Biochemist: We have two sequences to work from: the target, the thiamine biosynthesis protein ThiS from Bacillaceae, and a nanobody placed against it. Residues are numbered sequentially along each chain.
Target, ThiS: MKLKINGDVVQVPDALKSVKELLEHLKLNDQIIIAEVNEEIIQNEKQNNTQIKENDKIELVRFVGGG
Starting nanobody: DVQLVESGGGSVQAGGSLRLSCAASGKTLYKYVVGWFRQAPGKEREGVAAGMWAVSTTYYADSVKGRFTVSLDNAENTVYLQMNSLKPEDTALYYCAALRFSLRSVDDPNGYDYWGQGTQVTVSS

Modelled complex:
Amino acid sequence: MKLKINGDVVQVPDALKSVKELLEHLKLNDQIIIAEVNEEIIQNEKQNNTQIKENDKIELVRFVGGG
Amino acid sequence: DVQLVESGGGSVQAGGSLRLSCAASGKTLYKYVVGWFRQAPGKEREGVAAGMWAVSTTYYADSVKGRFTVSLDNAENTVYLQMNSLKPEDTALYYCAALRFSLRSVDDPNGYDYWGQGTQVTVSS
């Protein structure tokens, strides 16, 4: 499926169901990542239960220092 | 677009305190990441503190932990940097900056879209 991630069109496996699975696919699962899906900020504890679909607009913030 | 204006800089003796303000216009800062940066003469700009209050998250550089506190006044759309136990090494031009989304670290100035003009902090021995 195609997603719009931070303004870029990104192709990801159709098997990805949730924001958490997307973050694992992107190798971001060991970091504090704040997500907004279609202009709604997703609480971190809700990431596993938030579905993603074709053409979703996803905005990510990496909230860590020392980078 | 967001426009940022810093204030509250000045000169203090070591051990003193200052509170910097970052007043915003255009958009509310609640959903933004707001970072404080500083640049001393001959050094690169470095991240000091950051916050994103929509998700109650803050960051502090190790050099300022326990001495500096970042906060937001939503009603005034203003972010504060409370600086306590100031040291001569804290002398720098301090900037506030804002970003909505980036995969860069919050202490990386290249991730920030909007910048204030800076306010000078001078800490004497």
What does the site look like?

Structural biologist: Its center is greasy: the target's I34, V61 and F63 lie on strands, with I41 in a nearby loop. Around them sit two acids, E36 and E59, then R62, and a glycine-rich tail from G65 to G67. The nanobody's CDR1 and CDR2 cover mainly the greasy part, while its CDR3 exchanges backbone hydrogen bonds with the target's L60, R62 and V64. Every structure and every effect on binding here comes from a prediction model and its scoring of the interface, not from measurement.

Biochemist: The first design pairs Y59N in CDR2 with F101L in CDR3. Y59 packs against the target's F63 and G65; F101 covers E36, E59, L60 and V61. How does the pair fare?

Structural biologist: It is computed to be unfavorable, so the baseline stays as it is. The model gives neither new side chain a reliable position. Both swaps remove an aromatic ring, which probably costs contact area, but the pair can't tell us which matters more.

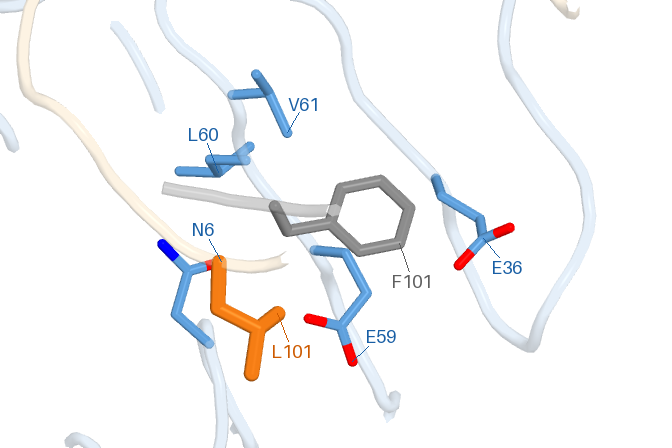
Close-up of F101L, with the old side chain in gray, the new one in orange and the target's N6, E36, E59, L60 and V61 in blue. These views use one predicted model apiece and draw its polar contacts as dashes; some don't hold up in repeat predictions, and the text doesn't count them.

Biochemist: Next, F101L comes with V33I in CDR1 and D107E in CDR3. V33 rests on the target's F63, and D107 packs against G65 and hydrogen-bonds to the backbone of G66.

Structural biologist: This trio is computed to be strongly unfavorable, and the baseline holds. No dependable new contacts are predicted. I33 and E107 are each slightly larger than the residues they replace, so a tight fit may be disturbed, though that is only an inference.

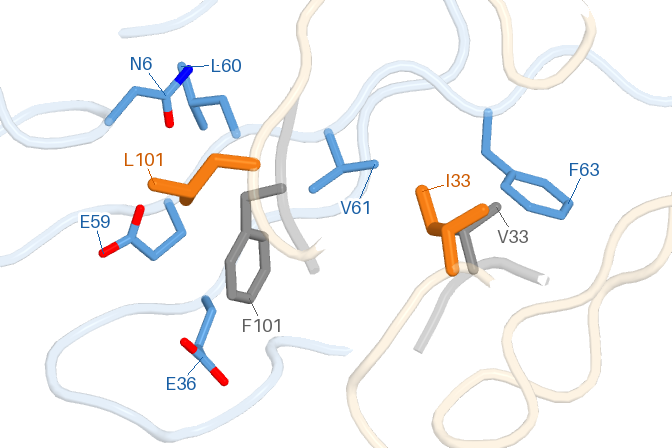
Close-up of F101L and V33I beside the target's N6, E36, E59, L60, V61 and F63.

Biochemist: What about A50Y in CDR2 with S102A in CDR3? A50 only grazes the target's F63, whereas the backbone of S102 hydrogen-bonds with the backbone of L60 and R62.

Structural biologist: Strongly unfavorable, by the computation, and not kept. The new residues have no trustworthy placement. A large ring at 50 may crowd its surroundings, but the share owed to S102A stays open.

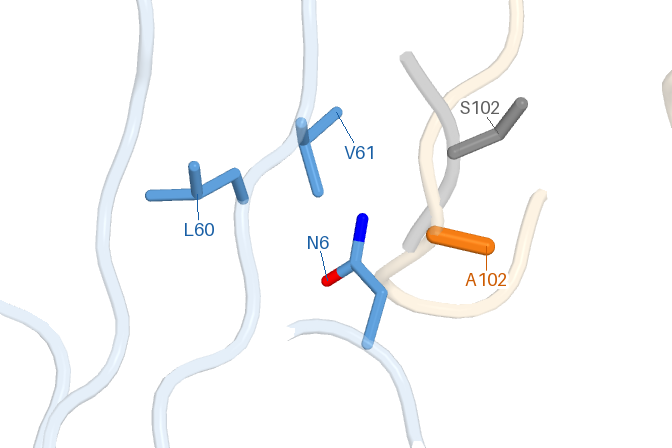
Close-up of S102A near the target's N6, L60 and V61.

Biochemist: Another design changes two lightly used CDR2 positions, A54L and T58S. A54 makes slight contact with the target's I41, and T58 with F63.

Structural biologist: The pair is computed to be unfavorable, so the baseline is unchanged. With no clear placement for either residue, the contacts don't explain why.

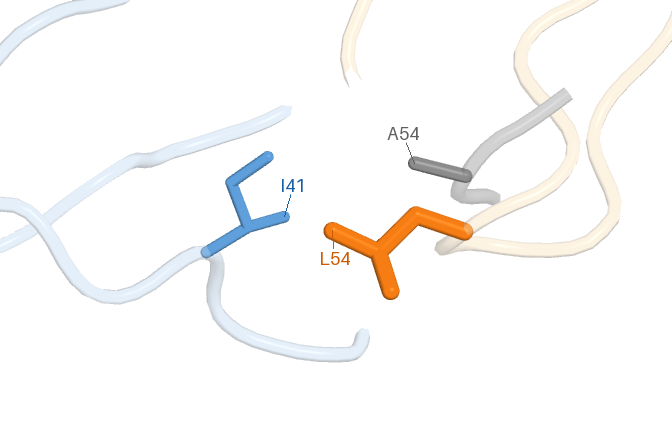
Close-up of A54L and the target's I41.

Biochemist: F101L returns, now with M52L in CDR2. M52 packs against the target's I34 and F63, and F101 still covers E36, E59, L60 and V61.

Structural biologist: Here too the effect is computed to be unfavorable, and neither swap is carried forward. The model doesn't settle the new side chains. Leucine keeps both positions greasy but is smaller than phenylalanine, so lost coverage at 101 is a plausible cause.

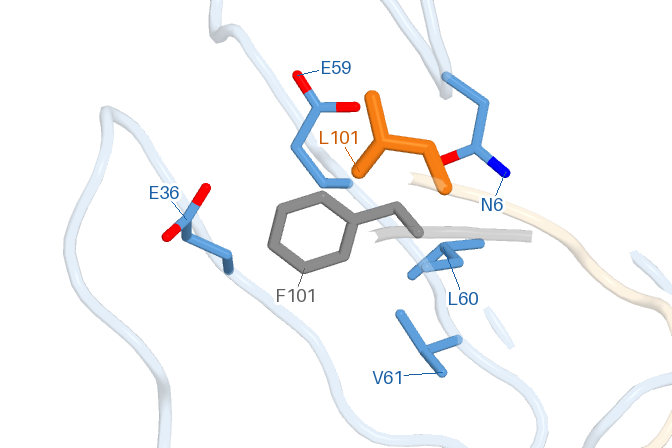
Close-up of F101L with the target's N6, E36, E59, L60 and V61.

Biochemist: Now V33I with R100K. V33 touches the target's F63, and R100 in CDR3 forms a salt bridge with E36.

Structural biologist: The prediction is unfavorable, and the baseline stays. Lysine keeps the positive charge, so charge loss can't be the reason. The new poses are too uncertain to separate the two swaps.

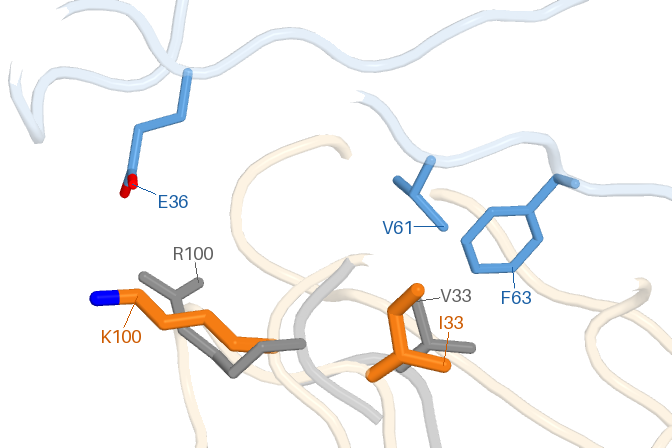
Close-up of V33I and R100K near the target's E36, V61 and F63.

Biochemist: A54S and D107H come next. A54 brushes the target's I41; D107 sits on G65 and hydrogen-bonds to the backbone of G66.

Structural biologist: Together they are computed to be unfavorable and are dropped. No firm contacts appear for S54 or H107. Histidine lacks aspartate's negative charge, which may weaken the hold on the glycine tail.

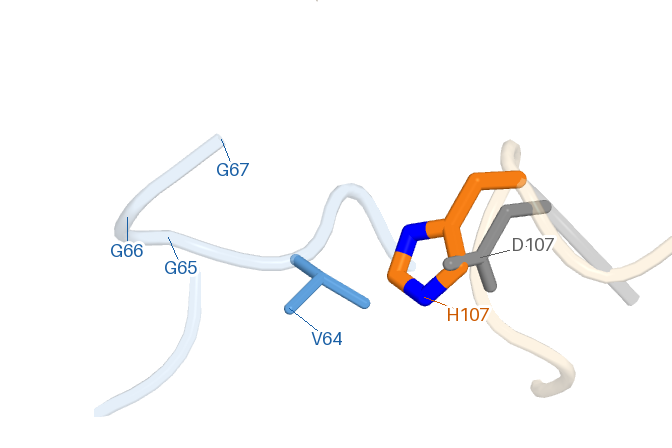
Close-up of D107H and the target's V64, G65, G66 and G67.

Biochemist: The next design joins K31G in CDR1 to S102L. K31 lies along the target's I41, and S102 makes its backbone hydrogen bonds with L60 and R62.

Structural biologist: This one is computed to be strongly unfavorable, leaving the baseline alone. Neither new residue is placed with confidence. Glycine has no side chain to cover I41, a likely loss, but S102L may contribute as well.

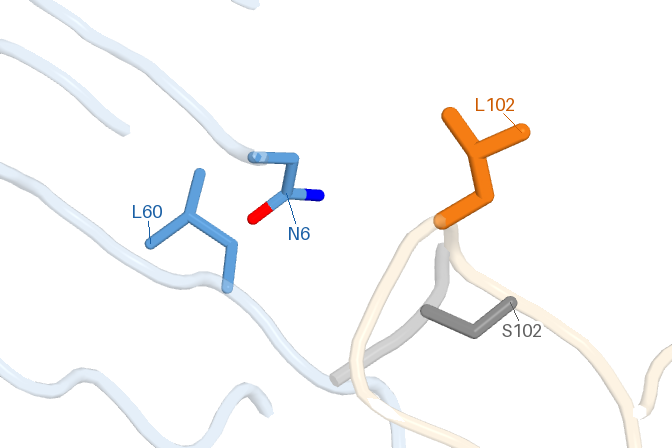
Close-up of S102L beside the target's N6 and L60.

Biochemist: And R100A with S102W? That replaces the salt bridge partner of the target's E36, along with the serine whose backbone bonds to L60 and R62.

Structural biologist: The computed effect is strongly unfavorable, so both are discarded. The model offers no reliable new contacts. Alanine is uncharged and can't form a salt bridge with E36, which probably accounts for part of the penalty.

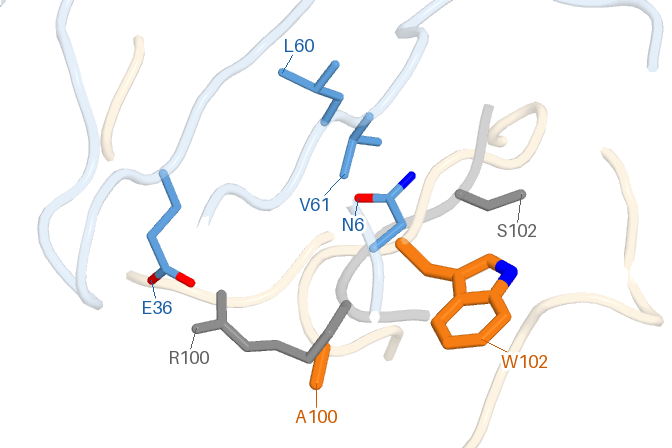
Close-up of S102W and R100A with the target's N6, E36, L60 and V61.

Biochemist: T58A and L103S are paired next. T58 makes only slight contact with the target's F63, while L103 in CDR3 packs against L60.

Structural biologist: That pair is computed to be unfavorable, and the baseline continues. The replacements have no well-defined poses. Serine is smaller and more polar than leucine, so it likely covers the greasy L60 less well.

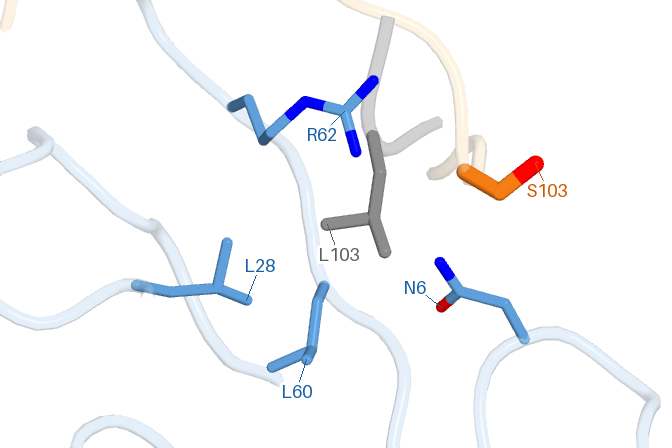
Close-up of L103S near the target's N6, L28, L60 and R62.

Biochemist: Then S102K with V106H, both in CDR3. S102 has its backbone bonds to the target's L60 and R62; V106 packs against F63 and bonds with V64, backbone to backbone.

Structural biologist: Strongly unfavorable is the computed verdict, and neither swap stays. Their new positions are unclear. Histidine is more polar than valine and so probably a poorer match for F63, though the two effects can't be separated.

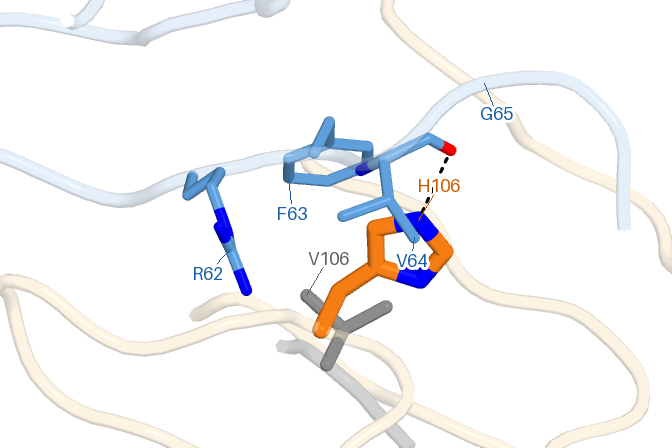
Close-up of V106H and the target's R62, F63, V64 and G65.

Biochemist: T57L in CDR2 comes with S105N in CDR3. T57 sits on the target's F63. S105 hydrogen-bonds to R62 and to the backbone of G67, and packs against G65.

Structural biologist: This pair is computed to be favorable, so the baseline now carries L57 and N105. L57 reaches the target's I34 as well as F63, as a larger, greasier side chain plausibly would. N105 keeps the bond to R62, packs against V64 and bonds to the backbone of G66 instead of G67.

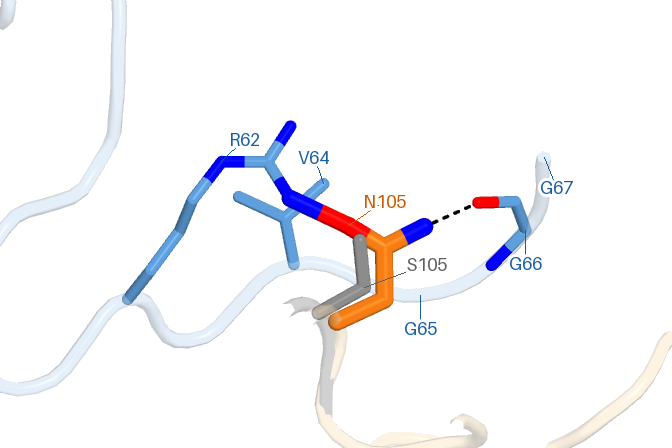
Close-up of S105N with the target's R62, V64, G65, G66 and G67.

Biochemist: From that baseline, one design makes three swaps: G51A and M52Y in CDR2, and F101S in CDR3. G51 just meets the target's F63, M52 covers I34 and F63, and F101 now packs against N6 and E59.

Structural biologist: The trio is computed to be favorable, and all three are carried forward. Y52 spans the target's I34, I41, V61 and F63. S101 still touches N6 and E59 but adds hydrogen bonds to both, which suits a polar side chain beside polar neighbors. A51 changes little, while A50 gains contact with F63. The credit can't be divided.

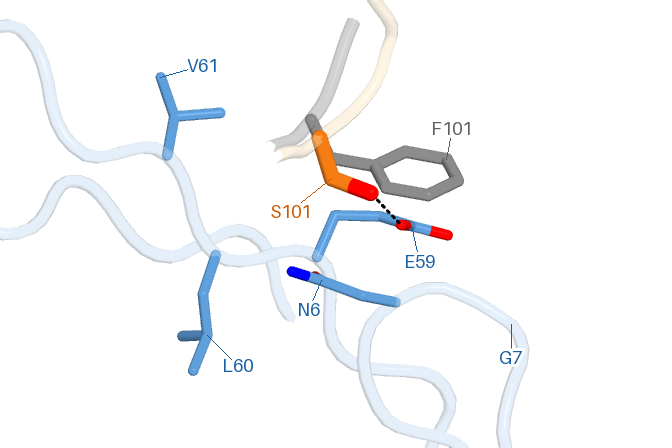
Close-up of F101S and the target's N6, G7, E59, L60 and V61.

Biochemist: Two recently changed positions move again, L57W and N105G. L57 packs against the target's I34 and F63; N105 bonds to R62 and rests on V64.

Structural biologist: The computation makes this strongly unfavorable, so L57 and N105 remain. W57 keeps F63 but loses I34, and the binder's V33, A50 and Y59 all lose their contact with F63. The bulky ring may be displacing them. G105, with no side chain, only grazes R62 and V64, although D107 gains contact with V64.

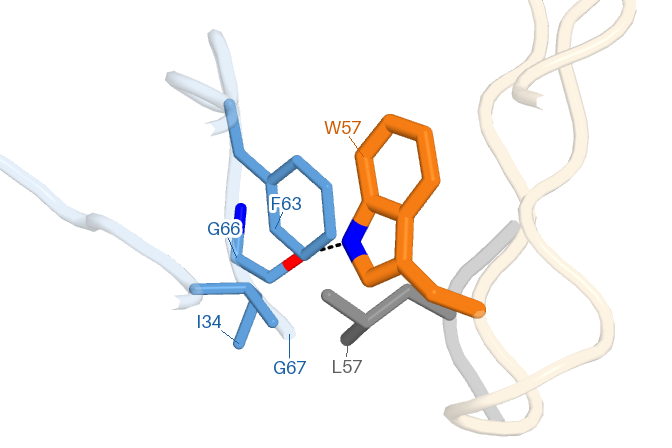
Close-up of L57W near the target's I34, F63, G66 and G67.

Biochemist: What if three positions go back to their starting residues: Y52M, S101F and N105S? Y52 covers the target's I34, I41, V61 and F63, S101 bonds to N6 and E59, and N105 holds R62 and V64.

Structural biologist: That reversal is computed to be unfavorable, and the baseline keeps Y52, S101 and N105. M52 retains only I34 and F63. F101 packs against E36 and E59 but can't replace serine's side-chain hydrogen bonds, a likely cost. S105 still bonds to R62 and reaches G67, and L103 gains a backbone bond to R62.

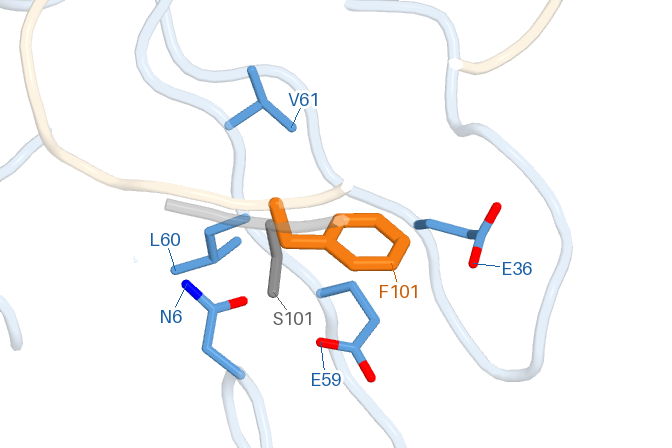
Close-up of S101F with the target's N6, E36, E59, L60 and V61.

Biochemist: Now Y52Q with R100K. Y52 has its four greasy contacts, I34, I41, V61 and F63 of the target, and R100 pairs with E36 while packing against E59.

Structural biologist: It is computed to be favorable, and Q52 and K100 join the baseline. K100 keeps the salt bridge and the E59 contact, as its positive charge allows. Q52 retains only I34, so its own contacts don't explain the gain. Elsewhere, V33 reaches V61, V55 meets Q43 and the backbone of A54 bonds to Q43, while A50 loses F63.

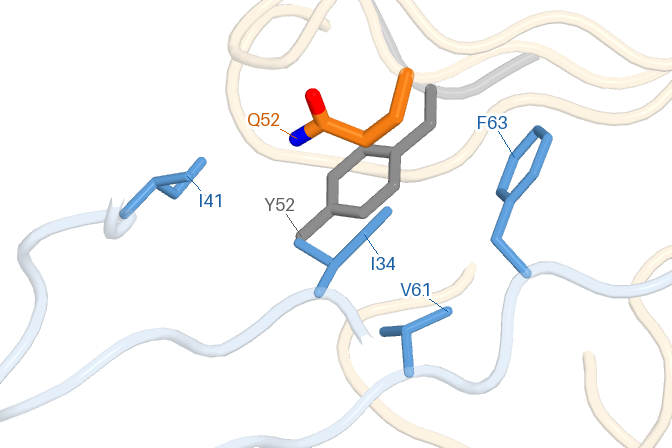
Close-up of Y52Q and the target's I34, I41, V61 and F63.

Biochemist: The next design changes CDR3 alone: L99I, S102D and R104N. L99 packs against the target's V61, S102 has its backbone bonds to L60 and R62, and R104 barely meets R62.

Structural biologist: Strongly unfavorable, as computed, so none is adopted. I99 has no lasting contact with the target, and S101 loses N6. D102 keeps both backbone bonds, so their loss can't be the explanation. The missing V61 contact may be part of it.

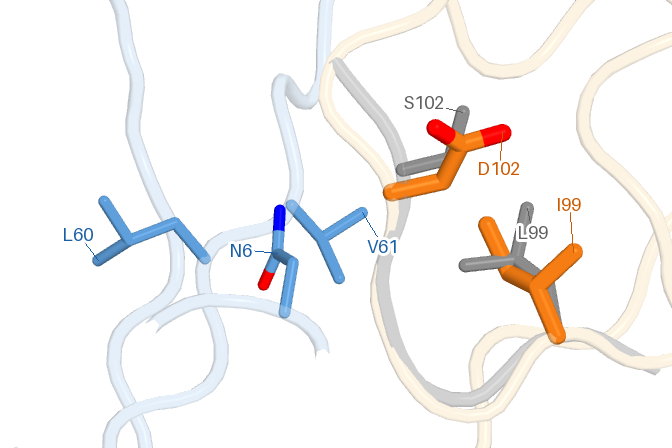
Close-up of S102D and L99I beside the target's N6, L60 and V61.

Biochemist: Which design stands at the end?

Structural biologist: The baseline with G51A, M52Q, T57L, R100K, F101S and S105N. It is computed to be strongly favorable relative to the start, with moderate confidence in its interface.
Final nanobody: DVQLVESGGGSVQAGGSLRLSCAASGKTLYKYVVGWFRQAPGKEREGVAAAQWAVSLTYYADSVKGRFTVSLDNAENTVYLQMNSLKPEDTALYYCAALKSSLRNVDDPNGYDYWGQGTQVTVSS

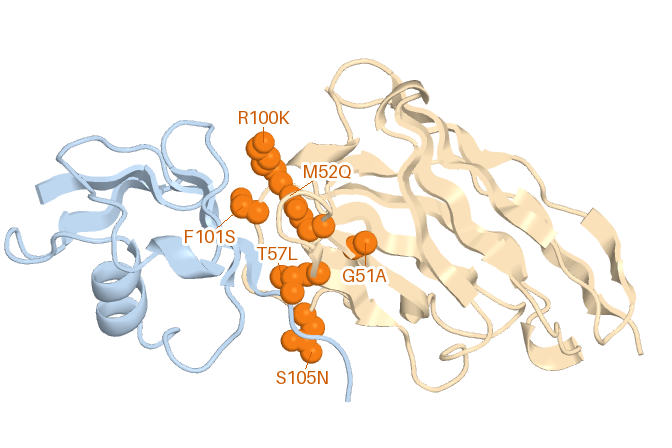
The whole final complex, with the target in pale blue, the binder in pale orange and the side chains that differ from the start as orange spheres.

Biochemist: So what does this target want from a binder?

Structural biologist: The predictions favor greasy side chains of moderate size over the target's I34, V61 and F63: V33, L57 and L99, with the Y59 ring beside them. I33, W57 and I99 appear only in unfavorable designs, always with other swaps. Position 52 is more forgiving, since both Y and Q occur in favorable sets.

At 100, keep a positive charge facing the target's E36. Lysine serves in the final design, though R100K also appears in one unfavorable pair. At 101, small, polar serine suits N6 and E59 better than leucine appears to, and at 105 asparagine looks better than glycine or serine.

Leave S102 alone: all five replacements fall in strongly unfavorable designs, though never by themselves. Keep D107 at the glycine tail, V106 against F63 and a small alanine at 54, with the same caution, because none of their swaps is tested singly.